# Shaping a minibinder against a Streptomyces acyltransferase

The target is 1-acyl-sn-glycerol-3-phosphate acyltransferase from an unclassified Streptomyces. The site spans helices and loops where nonpolar side chains lie among arginines.

Target sequence: MRLSYRLALTTARVVVEGRGPLHVEGSDHIPRSGPTLIVANHDTPLDALVVGVAARRHRQVRFLAKRSLWERPPLGAVLDRLQQIPIERGRESGGLDAAVEALRAGDCVCVFPEGTLSRGRTLRVRSGAARLLGAVPEATLVGCAITGAGALASLRHRPRVRVTFLPHPREPLSVGHEAGARSVEESMRAIRAIAPPTP

Starting 76-residue binder: DDDDDDDAAEDLRLFLEFLVEVLEEHDGSPSAEEKARFIRRVARRYARAQGMTAEVSLEFSPDGRLIDLDVRLTPR

In silico complex, binder last:
Amino acid sequence: MRLSYRLALTTARVVVEGRGPLHVEGSDHIPRSGPTLIVANHDTPLDALVVGVAARRHRQVRFLAKRSLWERPPLGAVLDRLQQIPIERGRESGGLDAAVEALRAGDCVCVFPEGTLSRGRTLRVRSGAARLLGAVPEATLVGCAITGAGALASLRHRPRVRVTFLPHPREPLSVGHEAGARSVEESMRAIRAIAPPTP
Amino acid sequence: DDDDDDDAAEDLRLFLEFLVEVLEEHDGSPSAEEKARFIRRVARRYARAQGMTAEVSLEFSPDGRLIDLDVRLTPR
Repeated sequence: MRLSYRLALTTARVVVEGRGPLHVEGSDHIPRSGPTLIVANHDTPLDALVVGVAARRHRQVRFLAKRSLWERPPLGAVLDRLQQIPIERGRESGGLDAAVEALRAGDCVCVFPEGTLSRGRTLRVRSGAARLLGAVPEATLVGCAITGAGALASLRHRPRVRVTFLPHPREPLSVGHEAGARSVEESMRAIRAIAPPTP
Repeated sequence: DDDDDDDAAEDLRLFLEFLVEVLEEHDGSPSAEEKARFIRRVARRYARAQGMTAEVSLEFSPDGRLIDLDVRLTPR
């Protein structure tokens, strides 16, 4: 783990844990090594920080972020220190190659399969996570349900953030890209049963 | 250790600037006073976790946007 990541993680812990408890269940479902794909609900702008802190005792978690965010000076430097993965949205090439390479290197990558903040809406599961599982069929799939993170951005309310990691058993080396899509949809359904979309 | 302290102060400054951007984009954007209290709280708790003391200097525009943030960390 790079020194800059450890320092960034300490800051994230102060933000996530500093005003109220972070309750984590099921983190033992995260393998300590090997390609791992975490799929999570995305209801707040701070969800990535929550996941990173919640999983910290098992894995450094790498997230996908729009490449354009690197052009904003405080964000670009933060994203580099956190070793985040740039992606190109809306491009014909489907800019997931860096995420595939991270998984093939044995890293833990987290994605938000709904593609954007819910803002209280029910969103479709997009194909990106299924494509990653198709490209790296040996990857372990872990669901991550986040509740209560909206209060982290509020300076008036004490947050009660809960994170539940959910295993999703897959046959090793699953055949066919449709099996990956089914696994992601099942995982997201279980996640949304725990964490309905919030405004 | 001194180089690590300078790196830690720079990292904390960058993350605090990032967090303020999140707060300013959120519905019900907080006042300059609320942001200052948040920044100082996070900096002090971070420094305590590292066995350090934090000093924070802040500058806000007349409309409450953060213009400048400086963080210094010194051993306790």

All structures and outcomes here come from computation, and none has been checked by experiment. Each variant is built on the best design so far and compared with it.

## The nonpolar face and its borders

Binder L23, in the first helix, rests against target A153. What does L23I do?

Result: Predicted binding is improved, and I23 is kept. It touches target L155 as well as A153, so its different branching probably fits this nonpolar corner better.

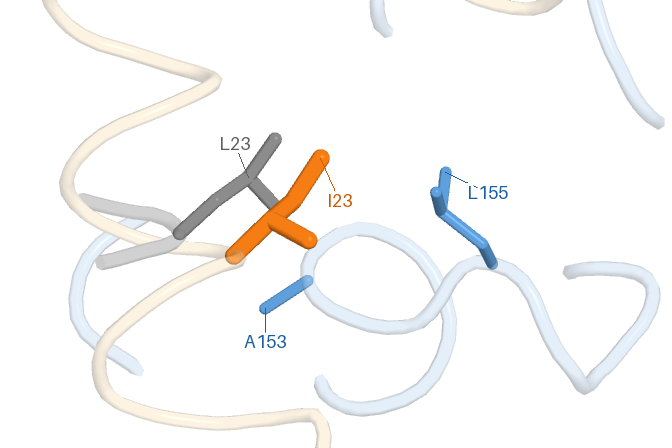
L23I is shown with the old side chain gray, the new one orange, and target A153 and L155 blue. These views use one predicted model apiece and draw its polar contacts as dashes; some don't hold up in repeat predictions, and the text doesn't count them.

In the second helix, binder Y46 contacts target T10, T11 and V14, while Q50 grazes T10. How does Y46F+Q50E fare?

Result: This variant is expected to be a stronger binder, and both replacements stay. F46 meets target L7, T10 and T11, while E50 forms a salt bridge with R6 and a hydrogen bond to T10. Either nonpolar packing or the new polar partners could be responsible.

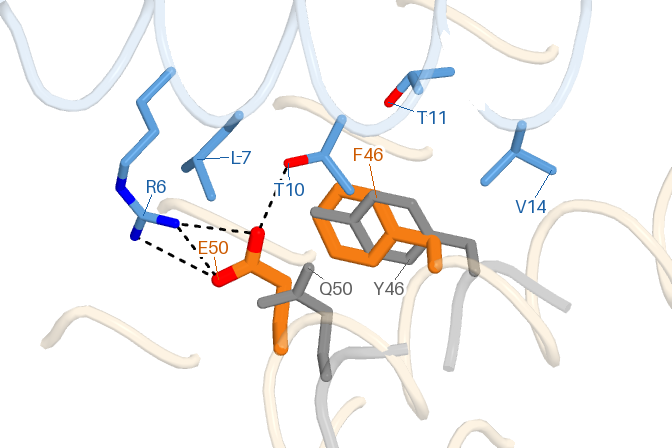
Y46F+Q50E appears with target R6, L7, T10, T11 and V14.

Binder F18, in the first helix, lies against target L46 and L75. What follows from F18E?

Result: Predicted binding is greatly reduced, so F18 stays. Glutamate only skims target L75, and binder L14 loses contacts too. A charge probably suits these leucines poorly.

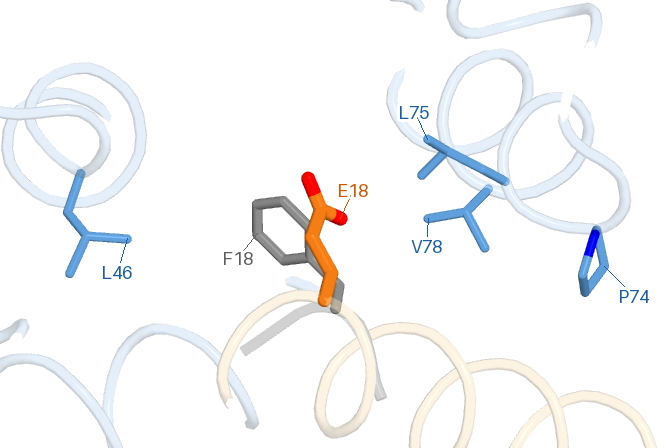
F18E is drawn with target L46, P74, L75 and V78.

Binder A8 brushes target L7, and binder F38, in the second helix, touches L155. What about A8H+F38W?

Result: Predicted binding is essentially unchanged, and neither is kept. H8 settles against target L7 and W38 adds V15, but losses elsewhere, including binder D27's hydrogen bond to target S154, may offset this.

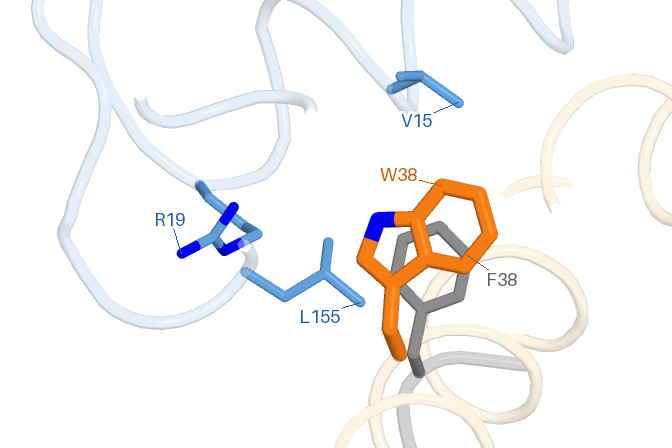
F38W appears with target V15, R19 and L155.

In the first helix, binder D11 forms a salt bridge with target R81, and F15 contacts target A8, T11, V78 and L82. How does D11I+F15M compare?

Result: Predicted binding is improved, and both carry forward. I11 trades the bridge for packing against target S4, L7 and A8, while binder E10 now pairs with R81. M15 retains target A8 and T11. Isoleucine's broader packing may help, though the replacements are not tested separately.

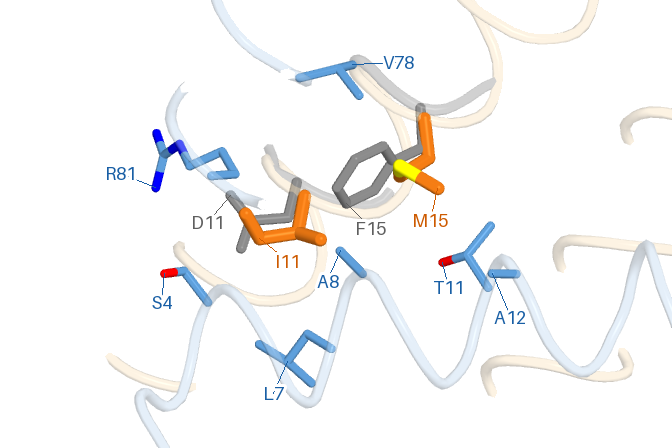
D11I+F15M is shown with target residues including S4, L7, A8, T11 and R81.

## The binder's loop and second helix

Binder D27, in the loop, touches target S154, hydrogen-bonds to the L155 backbone and pairs with R156. Binder F46 covers target L7, T10 and T11. What does D27W+F46N do?

Result: The variant is expected to be a weaker binder and is dropped. W27 spreads over target V15, L46 and A153 through L155, and N46 hydrogen-bonds to T11. These gains may not repay the loss of the loop's polar bonds or the F46 ring.

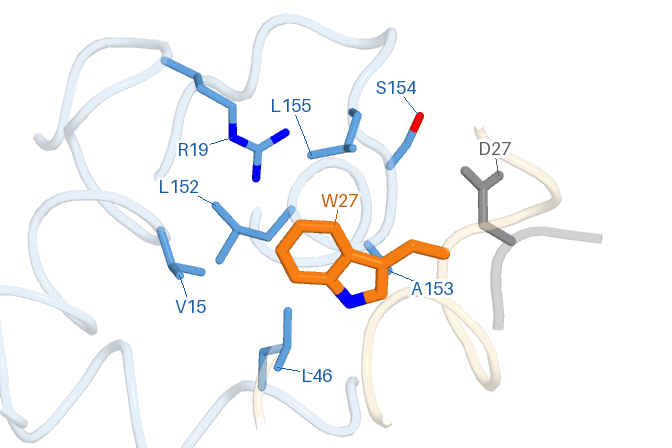
D27W appears with target residues including V15, L46, A153 and L155.

Binder R45 lies against target V14 and G18, hydrogen-bonding to the G18 backbone. What happens with R45Q?

Result: Predicted binding is about the same, and R45 remains. Q45 keeps only the target V14 contact, suggesting that the hydrogen bond contributes little.

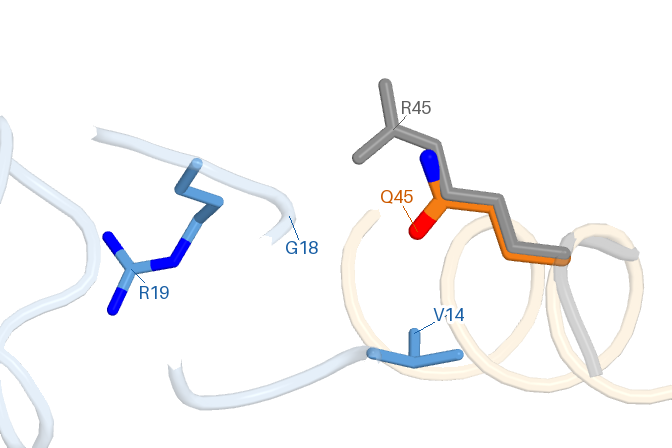
R45Q is drawn with target V14, G18 and R19.

Binder D27 engages target S154, L155 and R156, while E50 engages R6, L7 and T10. How does D27E+E50Y fare?

Result: Predicted binding is sharply reduced, and both are discarded. E27 still pairs with target R156 but loses the L155 backbone bond. Y50 keeps target L7 and T10 but loses the R6 salt bridge. Either loss could matter.

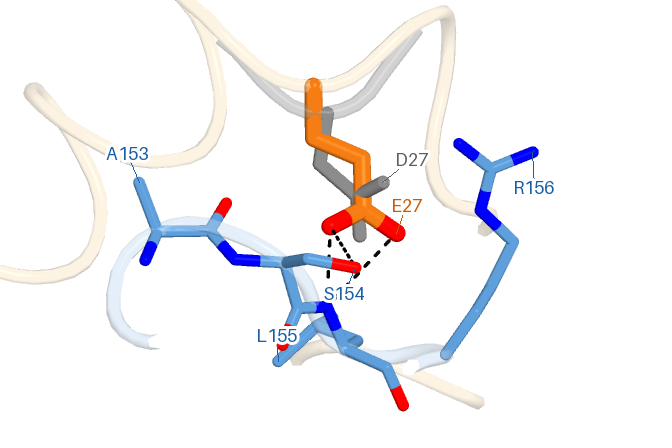
D27E appears with target A153, S154, L155 and R156.

## The binder's first helix and its surroundings

Binder L14 leans on target A77. What does L14V bring?

Result: A stronger binder is expected, so V14 is adopted. It sits against target P74, L75 and V78. The shorter side chain seems to fit this nonpolar patch well enough to outweigh lost contacts, including binder F18's with target L75 and binder E25's with R72.

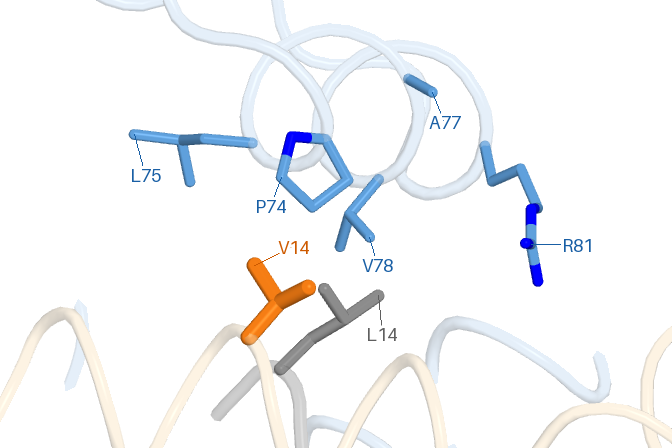
L14V is shown with target P74, L75, A77, V78 and R81.

Binder D2 and D5 make no lasting contact with the target. What comes of D2E+D5A?

Result: Predicted binding is effectively unchanged, and neither is retained. The new residues also stay clear of the target, which likely explains why.

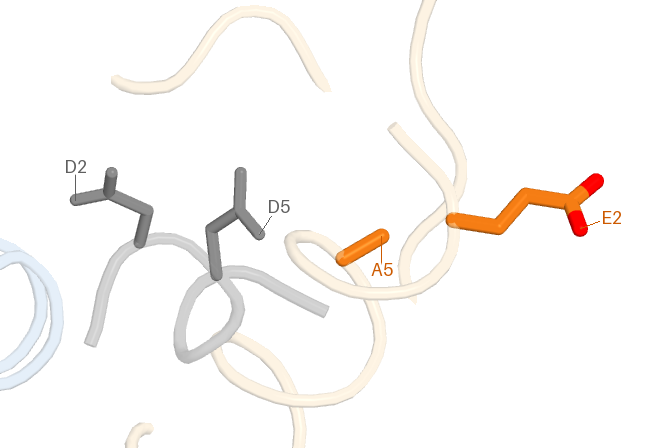
D2E+D5A is shown with the old binder overlaid on the new pose and no target residue near enough to draw.

Binder D7 forms a salt bridge with target R81, and L19 touches target V15 and L46. How does D7E+L19I compare?

Result: Predicted binding is improved, and both join the best design so far. E7 keeps the bridge and reaches target S4, while I19 contacts V15 and L49. Each preserves its chemistry, so a better fit at either position is plausible.

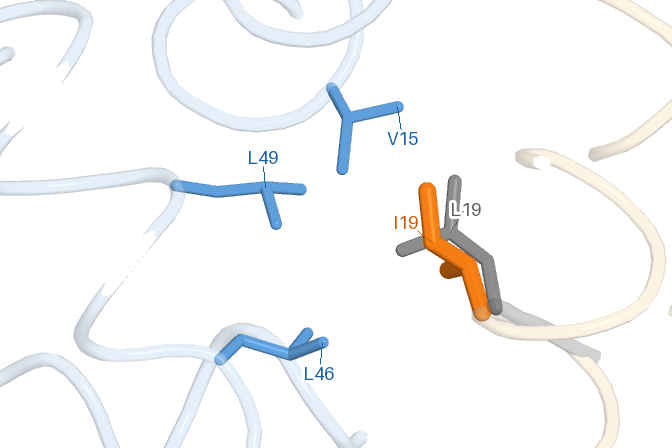
L19I appears with target V15, L46 and L49.

## The edges of the interface

Binder D4 grazes target L3, and R45 contacts target V14 and the G18 backbone. What about D4E+R45G?

Result: The pair leaves predicted binding about level and is set aside. E4 rests on target L3, while G45 hardly reaches V14. Binder R41 takes over the bond to target G18, perhaps compensating.

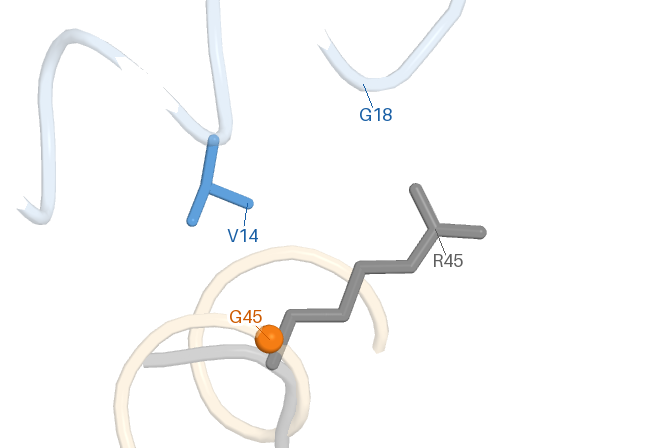
R45G is drawn with target V14 and G18.

Binder A8 touches target L7, while D27 now has no steady partner. What does A8V+D27E do?

Result: Predicted binding is reduced, so neither stays. V8 still touches target L7, and E27 gains a hydrogen bond to S154 and a salt bridge with R156. Binder E7 loses target S4, but the contacts do not clearly explain the decline.

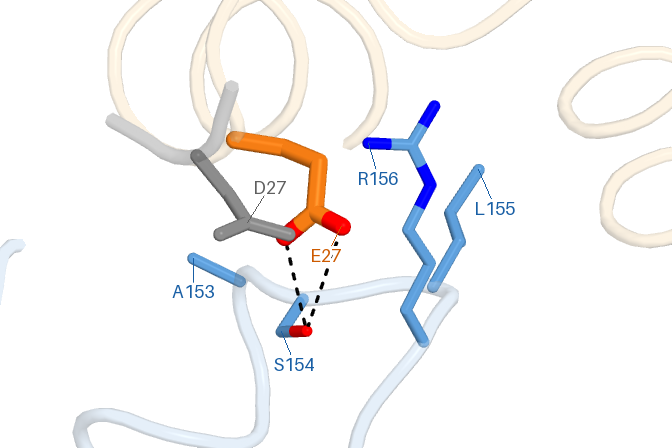
D27E is shown with target A153 through R156.

Binder E7 touches target S4 and pairs with R81, while L12 skims target T11. How does E7S+L12Y fare?

Result: This variant is expected to be a much weaker binder and is dropped. S7 offers target R81 a hydrogen bond in place of the salt bridge and loses S4, while Y12 lies against T11. The lost charge, the added bulk or both may be responsible.

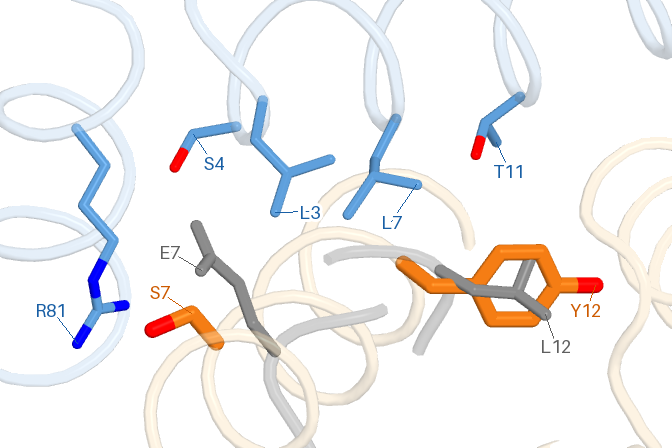
E7S+L12Y appears with target L3, S4, L7, T11 and R81.

Binder E10 pairs with target R81, and R13 brushes target P74. What follows from E10R+R13K?

Result: Predicted binding is roughly unchanged, and neither is kept. R10 puts a positive charge near target R81, and K13 has no steady contact. Binder E7's pairing with R81 may make the E10 bridge dispensable.

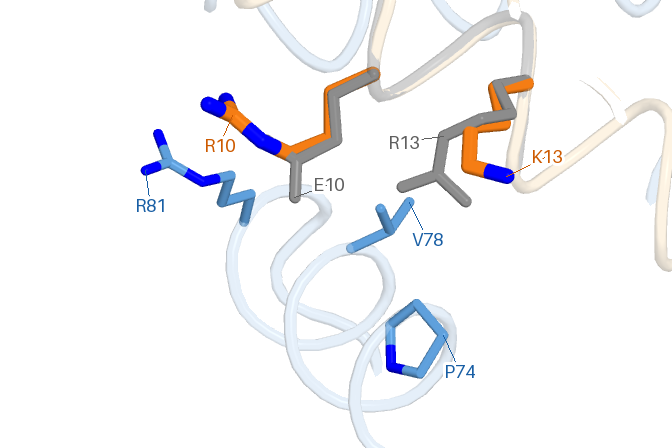
E10R+R13K is drawn with target P74, V78 and R81.

Binder E21 forms a salt bridge with target R72. What happens with E21S?

Result: Predicted binding holds about steady, and E21 remains. Serine scarcely reaches target R72, so the bridge seems to add little, perhaps because water competes for these charges.

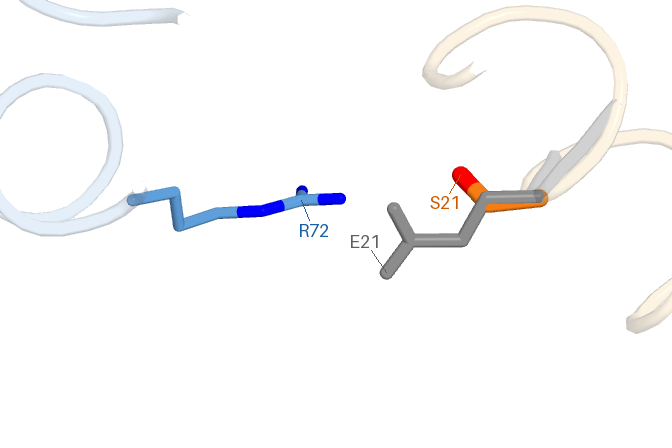
E21S appears with target R72.

Binder G28, in the loop, lightly touches target R156. What does G28A do?

Result: With predicted binding essentially unchanged, G28 stays. Alanine's contact with target R156 is just as faint, so its methyl group apparently adds nothing useful.

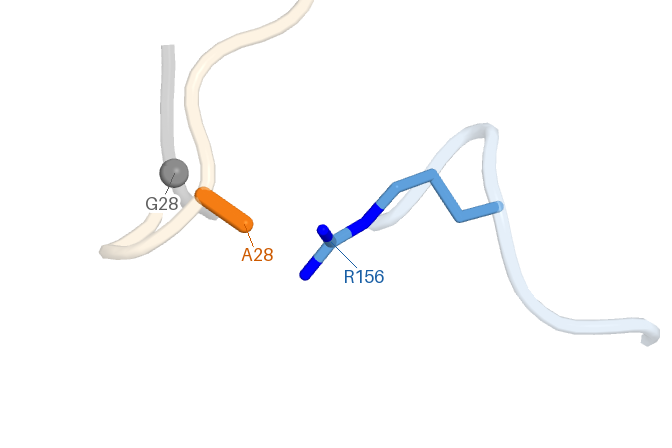
G28A is shown with target R156.

Binder S29 also grazes target R156. How does S29T compare?

Result: Predicted binding is about the same, and S29 is retained. Threonine likewise only brushes target R156, suggesting a peripheral position.

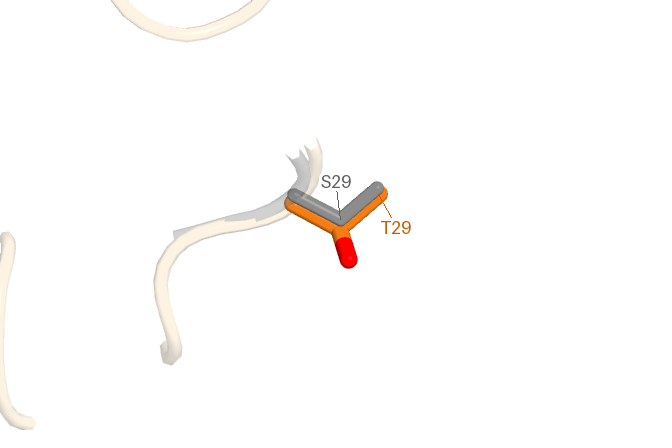
S29T is shown with no target residue close enough to draw.

## The whole interface

The best design overall carries D7E+D11I+L14V+F15M+L19I+L23I+Y46F+Q50E. It is expected to be a much stronger binder than the start, and its interface is modelled with confidence.

Final sequence: DDDDDDEAAEILRVMLEFIVEVIEEHDGSPSAEEKARFIRRVARRFARAEGMTAEVSLEFSPDGRLIDLDVRLTPR

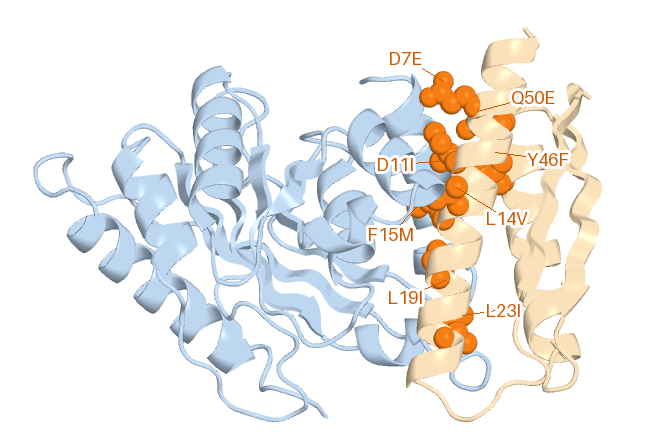
The final complex shows the target in pale blue, the binder in pale orange and the replaced side chains as orange spheres.

The predictions favor a nonpolar face on the binder's first helix: I11 and M15 around target A8, V14 against P74, L75 and V78, I19 against V15 and L49, and I23 against A153 and L155. Shape appears to matter, since L14V and L23I each improve predicted binding alone without adding bulk. On the second helix, aromatic F38 and F46 extend this face over target L155 and L7.

They also favor designs with glutamate at binder positions 7 and 50, facing target R81 and R6, although that evidence comes from paired replacements. The polar contacts of binder E10, E21 and R45 appear less important.

The clearest thing to avoid is glutamate in place of binder F18, even though that ring is not among the final design's main contacts. The predictions also argue against D27W+F46N, E7S+L12Y and both pairs containing D27E, so keeping aspartate at binder position 27 is the cautious choice.